Designing a minibinder for a Treponema helix-turn-helix protein

A protein surface that mixes charged, polar and aromatic side chains poses an awkward chemical problem. A binder has to cover the nonpolar parts while leaving each charge either in water or beside a suitable partner. The target here, a helix-turn-helix protein from Treponema (possibly a single domain of it), presents such a surface to a minibinder of 78 residues. Every structure and effect described here is predicted, and none is measured.

Target sequence: MDFSKHLKSEIDYSGLSYKELSQKSGVAERALYTYVATKNPSMPPADVTYKIARALGVSVEYLVTGGTEKTPQIPAETRFVAETFNTLSENDKKSVIALLKEMKSHR

Starting binder: SLSAENMSDEEADRMLHELVRDGSPNVLSLTEIKVAKEAYEMMLAKAEKEGDPEAKDLKNIVKILQAFVEEKKAILAQ

Here is the predicted structure of the unmutated complex.
């Protein structure tokens, strides 16, 4: 019930027409209409939900929950470490991993 | 006159899209909603005869359009 409204809102926000979403997701346009109907909506199976979420650029979790599920916030320090790690050379990545393994072993 | 035999599949899809986008039957006349439903019933009959897997979606569309017909009738009866 809430899913059909949330999906419709996400499609509207995306700026994609139903035809464009159908082409991008591989989900039939007529099926999409059944998922967003205000009356007697159909619930897409998981594989279809994944395709729609991917085409809209959102997680399946977000699409299914409507963004009401509380996800642990990633602390700014953790995000900084992850983003910085991705920019490192392979040798520097190996050094960081070795450091983290050493620190974990003290526990 | 407007009839399911004269309505292309694309015109039926456009009418369904308008109803779904708006979320209410106000964008179409009762006749338009009924004819669109009949057009999808014809598509469903063909899909069932041919074993087309789209038949499931077409059944659901007919149910959606029937609910819009009922809502439109209620609005017009006010």
């Amino acid at each position: 019930m809430d899913f059909s409204k949330h999906l419709k809102s996400e499609i509207d926000y995306s700026g994609l027409s139903y035809k464009e979403l159908s082409q991008k997701s591989g989900v039939a346009e007529r099926a999409l209409y059944t998922y967003v109907a205000t009356k007697n909506p159909s619930m897409p199976p998981a594989d279809v939900t994944y395709k729609i979420a991917r085409a809209l650029g959102v997680s399946v979790e977000y699409l299914v929950t409507g963004g009401t599920e509380k996800t642990p916030q990633i602390p700014a320090e953790t995000r900084f470490v992850a983003e910085t790690f991705n920019t490192l050379s392979e040798n520097d990545k190996k050094s960081v991993i070795a450091l983290l393994k050493e620190m974990k072993s003290h526990r | 006159s407007l009839s399911a035999e004269n309505m292309s599949d694309e015109e039926a899809d456009r009418m369904l899209h308008e109803l779904v986008r708006d979320g209410s039957p106000n964008v179409l006349s009762l006749t338009e909603i009924k004819v669109a439903k009949e057009a999808y019933e014809m598509m469903l009959a063909k899909a069932e005869k041919e074993g087309d897997p789209e038949a499931k979606d077409l059944k659901n569309i007919v149910k959606i359009l029937q609910a819009f017909v009922e809502e439109k009738k209620a609005i017009l009866a006010q």

The binder engages mainly through its first and third helices. On the first, Asp13 forms a salt bridge with target Arg30, while Leu16, His17 and Val20 cover a patch made of target Tyr18, Tyr33 and Val36. The third runs from target Arg30 past Thr34 to the loop bearing Lys39 and Asn40. Each step alters the working design, meaning the best binder so far, and is judged against it.

The first step changes valine 20 to tyrosine, aspartate 22 to glutamine and asparagine 60 to leucine. The variant ranks far lower and is set aside. Beforehand, Val20 rests on target Val36, Asp22 grazes target Lys8, and Asn60 lies against target Thr34 while hydrogen bonding to Ser42. Afterwards the binder cannot be placed reliably. Tyrosine may be too bulky, and a leucine side chain cannot hydrogen bond, but the effects cannot be separated.

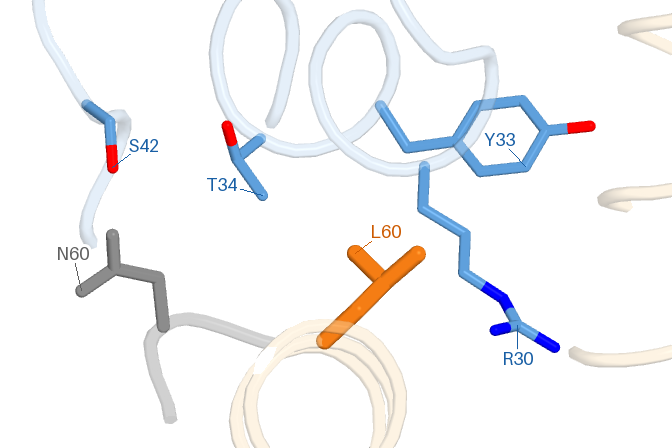
Asparagine 60 to leucine, overlaid on the earlier pose, with the old side chain gray, the new one orange and target Arg30, Tyr33, Thr34 and Ser42 blue. Only one of the repeated predictions is pictured each time, with dashes for its possible hydrogen bonds; some don't hold up in repeat predictions, and the text doesn't count them.

Changing aspartate 57 to histidine, in the third helix, brings a predicted loss. Both side chains sit against target Ala31, so the contacts do not explain the difference. Aspartate stays.

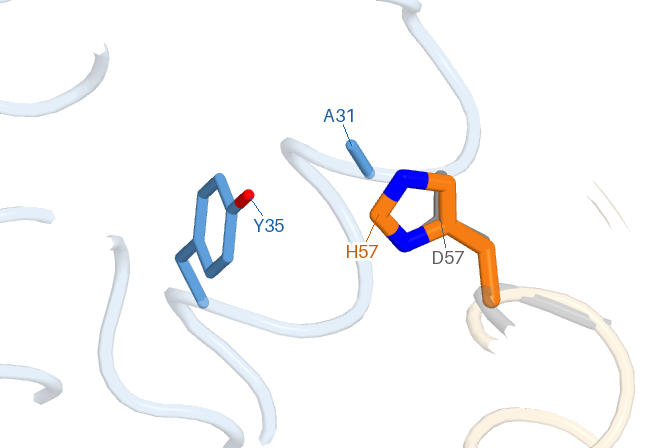
Aspartate 57 to histidine, beside target Ala31 and Tyr35.

Next comes valine 20 to proline, which ranks far lower. The valine touches target Val36, whereas the variant has no dependable binding arrangement. Proline lacks the backbone NH that a helix needs for hydrogen bonding, so it probably distorts the first helix.

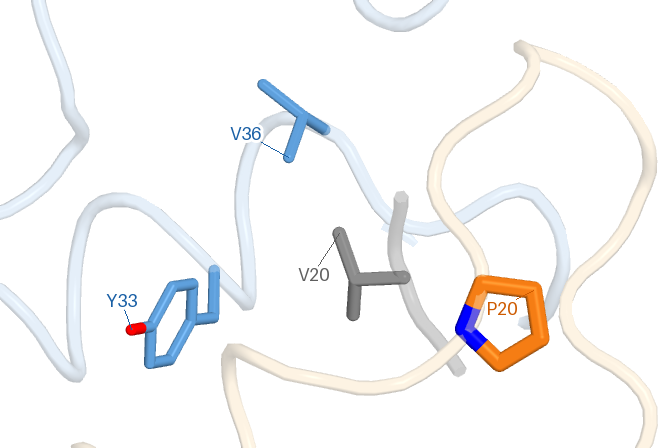
Valine 20 to proline, overlaid on the earlier pose near target Tyr33 and Val36.

Valine 20 to leucine, lysine 63 to asparagine and glutamate 71 to alanine together give a predicted loss. Leu20 meets target Tyr33 and Ala37 in place of Val36, and position 63 gives up its backbone hydrogen bond to target Asn40. Ala71 still touches target Lys39 but cannot keep the salt bridge. A new contact from binder Leu58 to target Arg30 apparently fails to compensate.

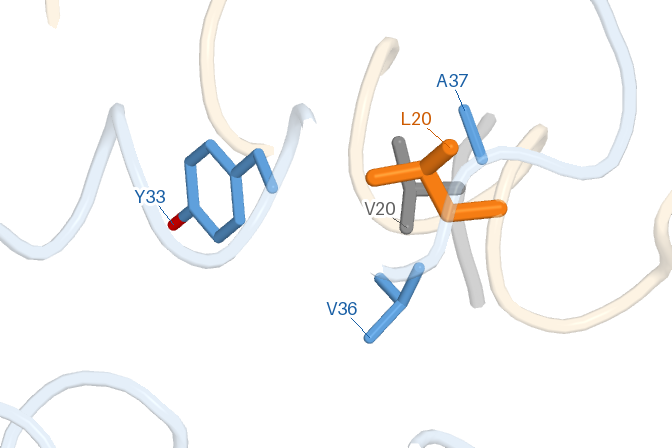
Valine 20 to leucine, with target Tyr33, Val36 and Ala37.

With aspartate 57 to alanine, the design ranks lower. The shorter side chain no longer sits firmly on target Ala31, only brushing it and Thr34. Since histidine keeps that contact and also loses, the negative charge may be what matters on a target face carrying arginine and lysine.

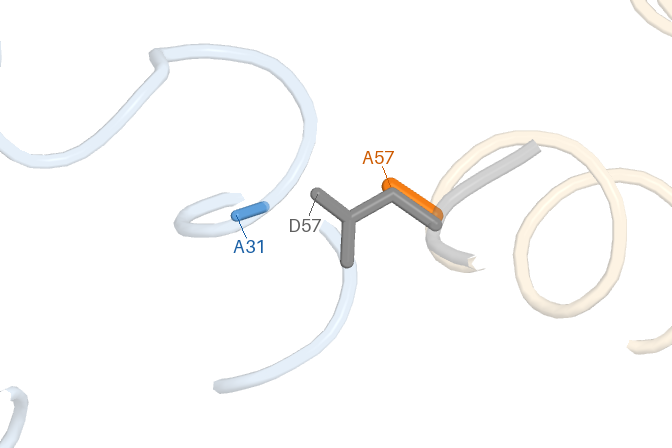
Aspartate 57 to alanine, next to target Ala31.

Another step combines leucine 16 to alanine, histidine 17 to asparagine and aspartate 22 to histidine. The predicted loss is large, and the starting binder remains the working design. Leu16 and His17 both cover target Tyr33, with His17 also reaching target Tyr18, but the variant yields no trustworthy complex. Smaller side chains plausibly leave those rings uncovered, though the substitution near target Lys8 could contribute.

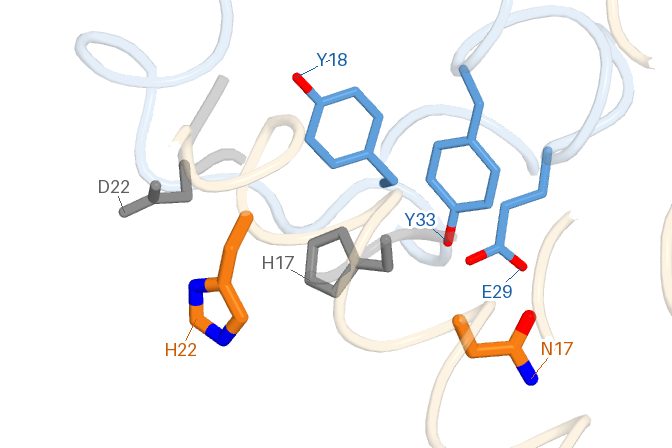
Histidine 17 to asparagine and aspartate 22 to histidine, overlaid on the earlier pose with target Tyr18, Glu29 and Tyr33.

In the third helix, lysine 63 to phenylalanine ranks higher and enters the working design. The backbone hydrogen bond to target Asn40 persists, and the ring now lies against that residue. Either the added packing or the removal of a positive charge near the target's Lys39 loop could be responsible.

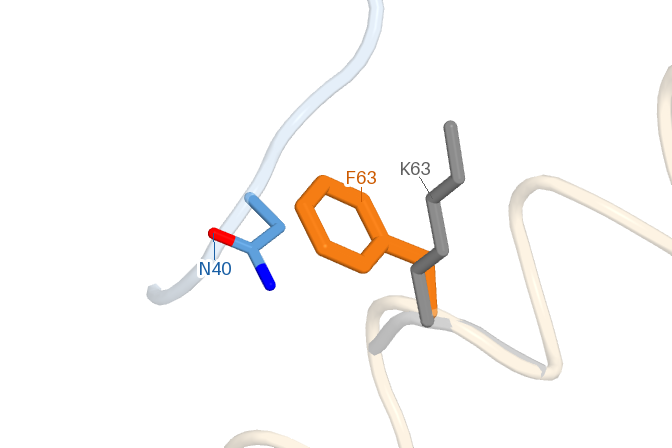
Lysine 63 to phenylalanine, beside target Asn40.

Leucine 16 to phenylalanine, histidine 17 to phenylalanine and alanine 39 to valine produce a predicted gain, and all are carried forward. Phe16 stays on target Tyr33. Position 17 leaves target Tyr18 and now spans Glu29, Arg30 and Tyr33, a reasonable setting for a flat nonpolar ring because long charged side chains have hydrocarbon stems. Nearby, binder Asp13 settles against target Arg30, and target Tyr33 gains packing from binder Val20 and a hydrogen bond from binder Arg21. Val39, in the binder's second helix, makes no lasting target contact. This step alone cannot assign the credit.

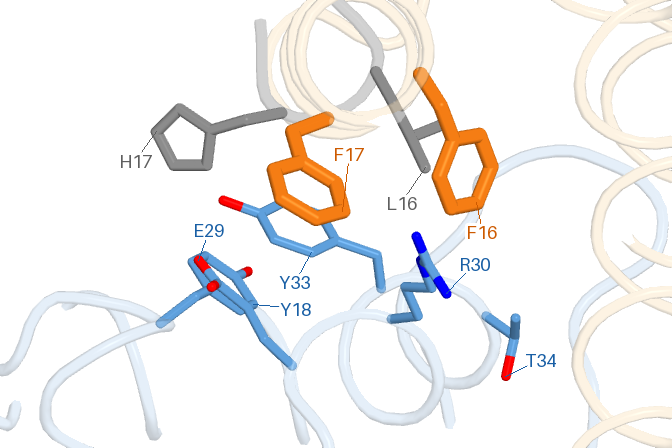
Histidine 17 to phenylalanine and leucine 16 to phenylalanine, with target Tyr18, Glu29, Arg30, Tyr33 and Thr34.

Taking phenylalanine 17 to histidine causes a large predicted loss. The binder adopts a different pose, in which His17 has no stable hold on target Glu29, Arg30, Tyr33 or anything else. This isolates Phe17 as important in the working design, without showing what binder Phe16 and Val39 contribute.

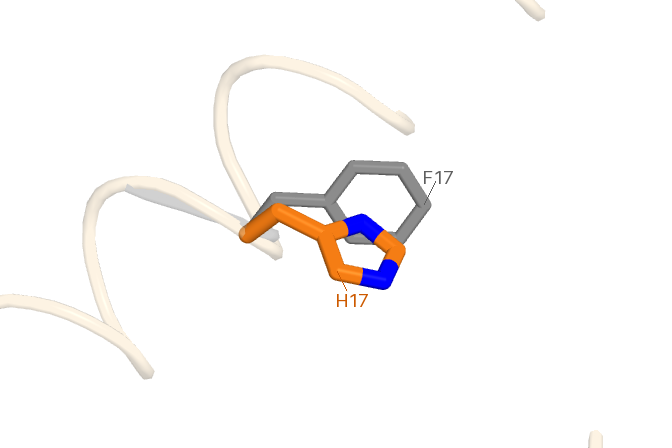
Phenylalanine 17 to histidine, with the old binder overlaid on the new pose and no target residue close enough to draw.

Valine 69 to isoleucine ranks higher and is kept. Neither side chain makes steady contact with the target from this third-helix position, so the contacts offer no explanation. The extra carbon may improve the binder's own packing or helix stability.

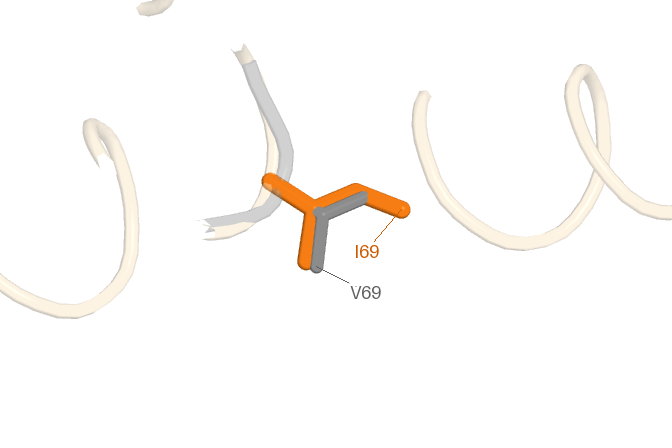
Valine 69 to isoleucine, with no target residue close enough to draw.

The substitution of phenylalanine 17 to aspartate ranks far lower. Asp17 touches target Tyr33 and hydrogen bonds to it, but no longer covers Glu29 or Arg30, and binder Arg21 stops packing against that tyrosine. A new hydrogen bond seems a poor exchange for the ring, especially when it brings a negative charge near target Glu29.

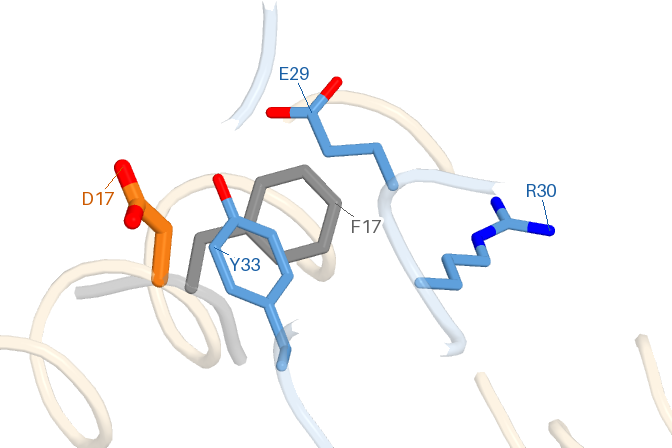
Phenylalanine 17 to aspartate, facing target Glu29, Arg30 and Tyr33.

For phenylalanine 17 to leucine, the result is a large predicted loss. Leu17 contacts target Tyr18 and Tyr33 and leaves Glu29 and Arg30. Binder Val20 and Arg21 also lose their contacts with target Tyr33. Nonpolar character alone appears insufficient here.

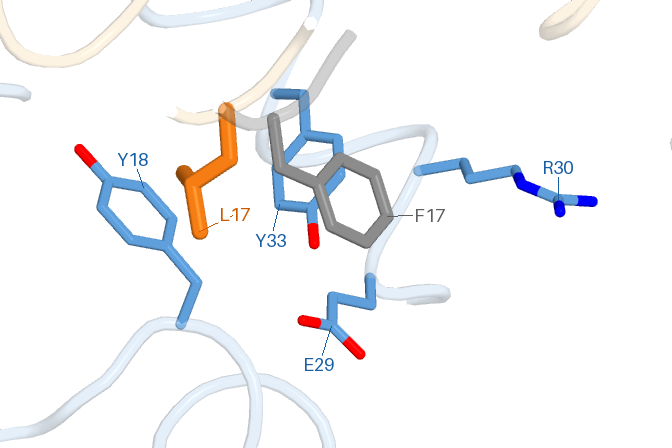
Phenylalanine 17 to leucine, among target Tyr18, Glu29, Arg30 and Tyr33.

Lysine 56 to glutamine leaves the ranking about level. Neither residue engages the target consistently, which fits the indifference of this third-helix position to the change. The working design keeps lysine.

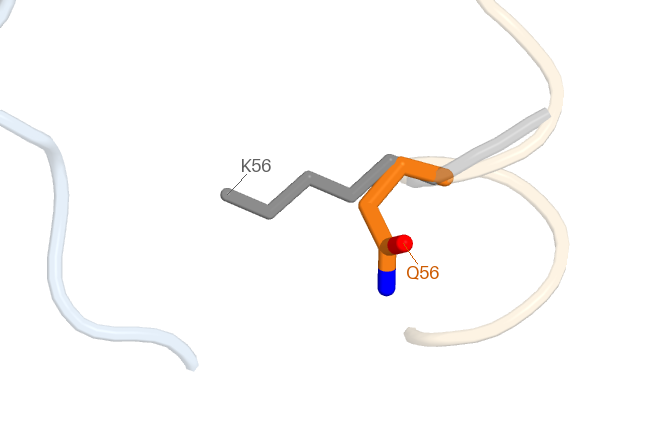
Lysine 56 to glutamine, with no target residue within drawing range.

A step joining glutamate 54 to tyrosine, isoleucine 61 to aspartate and isoleucine 64 to tryptophan ranks far lower. In the working design, Glu54 forms a salt bridge with target Arg30, Ile61 covers target Arg30 and Thr34, and Ile64 fits among target Thr34, Ala37 and Asn40. No convincing complex emerges for the variant. The missing salt bridge, a buried charge and an oversized ring are all possible causes.

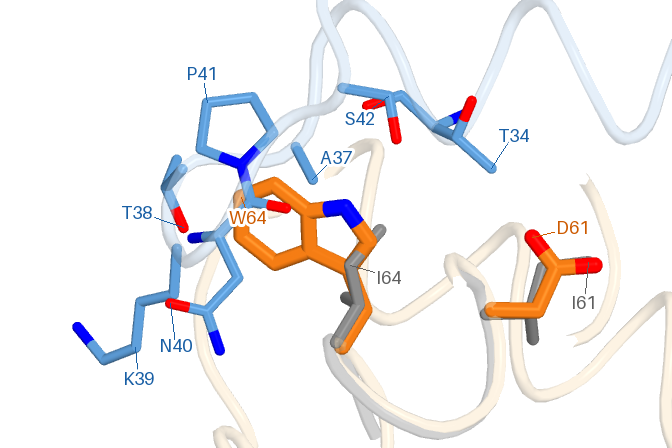
Isoleucine 64 to tryptophan and isoleucine 61 to aspartate, overlaid on the earlier pose with target Thr34 and Ala37 through Ser42.

Phenylalanine 17 to isoleucine gives a large predicted loss. Of the ring's target partners, Ile17 retains only Tyr33. Binder Arg21 loses both its packing there and its backbone hydrogen bond to target Lys8. A branched side chain seems unable to match the ring's reach.

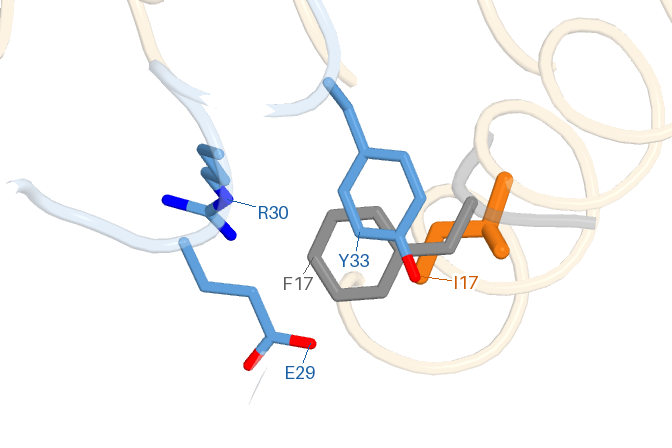
Phenylalanine 17 to isoleucine, with target Glu29, Arg30 and Tyr33.

After a change of phenylalanine 17 to valine, the design again ranks far lower. Val17 reaches only target Tyr33, and binder Arg21 loses its hydrogen bonds to target Lys8 and Tyr33. Binder Glu54 gains packing against target Arg30, and binder Phe68 meets target Lys39, as it also does with aspartate, leucine or isoleucine at position 17. These additions evidently do not replace the ring.

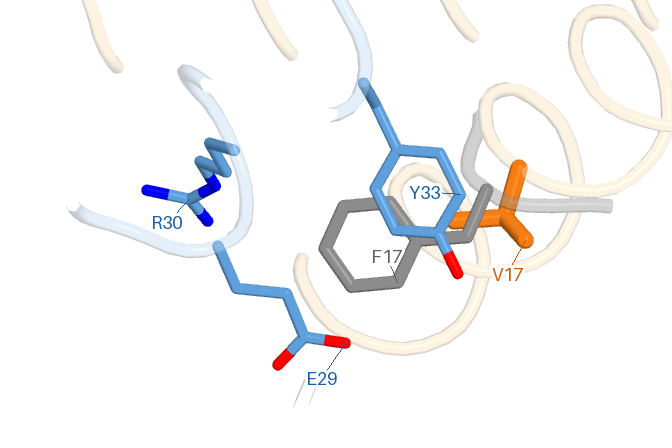
Phenylalanine 17 to valine, near target Glu29, Arg30 and Tyr33.

Leucine 65 to isoleucine makes no appreciable predicted difference and is not adopted. Neither side chain holds a target contact. Elsewhere, binder Phe68 picks up target Lys39 while binder Arg21 drops its backbone hydrogen bond to target Lys8, shifts that may offset each other.

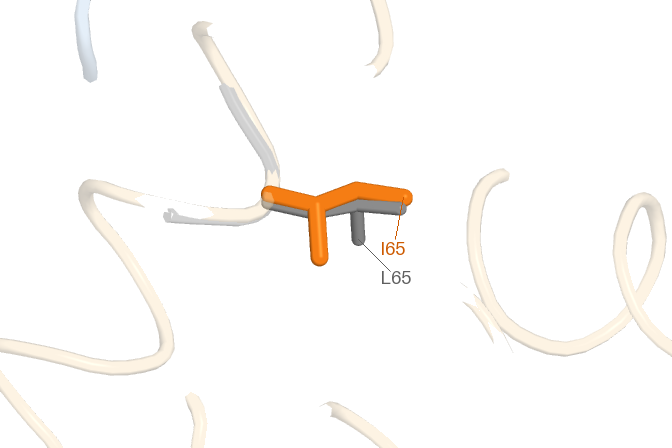
Leucine 65 to isoleucine, with no target residue near enough to show.

Combining phenylalanine 17 to arginine, glycine 23 to glutamate and phenylalanine 63 to lysine leads to a large predicted loss. The variant finds no reliable position on the target. It lacks the rings that lie against target Tyr33 and Asn40, and has a charged side chain where a flexible loop glycine skims target Thr38. Earlier steps make the loss of binder Phe17 a likely cause, though not necessarily the only one.

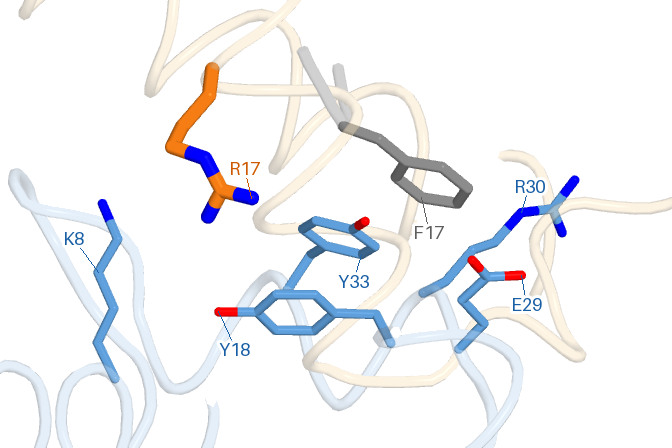
Phenylalanine 17 to arginine, overlaid on the earlier pose with target Lys8, Tyr18, Glu29, Arg30 and Tyr33.

Phenylalanine 63 to leucine ranks about the same, so phenylalanine stays. Leu63 makes only glancing contact with target Asn40 and lacks the backbone hydrogen bond. Phenylalanine's advantage over lysine may therefore owe more to being nonpolar and uncharged than to any particular contact.

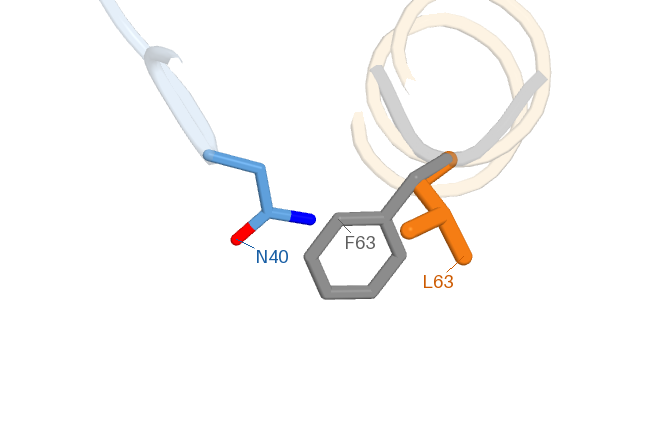
Phenylalanine 63 to leucine, beside target Asn40.

The best design overall carries leucine 16 to phenylalanine, histidine 17 to phenylalanine, alanine 39 to valine, lysine 63 to phenylalanine and valine 69 to isoleucine. It ranks far higher than the starting binder, and its interface is predicted with confidence.

Final binder: SLSAENMSDEEADRMFFELVRDGSPNVLSLTEIKVAKEVYEMMLAKAEKEGDPEAKDLKNIVFILQAFIEEKKAILAQ

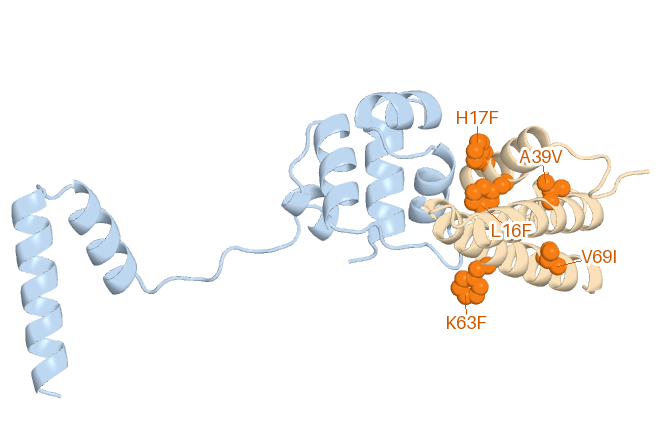
The whole final complex, with the target pale blue, the binder pale orange and the side chains that differ from the start as orange spheres.

For this target, the predictions most clearly favor phenylalanine at binder position 17, lying across target Glu29, Arg30 and Tyr33. Binder Phe16, Val20 and Arg21 complete the cluster around that tyrosine. Along the third helix, the predictions favor aspartate at 57 and a nonpolar residue, phenylalanine or leucine, at 63, with isoleucine preferred to valine at 69, outside the interface. The best design also keeps Asn60, Ile61 and Ile64 around target Thr34, Asp13 and Glu54 paired with target Arg30, and Glu71 paired with target Lys39, although none of these is tested alone.

The predictions disfavor histidine, aspartate or an aliphatic side chain in place of binder Phe17, proline at 20, histidine or alanine at 57, and lysine at 63. More tentatively, because the evidence comes from combined substitutions, they argue against enlarging the binder's Val20 or Ile64, putting a charge at 61, or removing the acidic partners of the target's Arg30 and Lys39.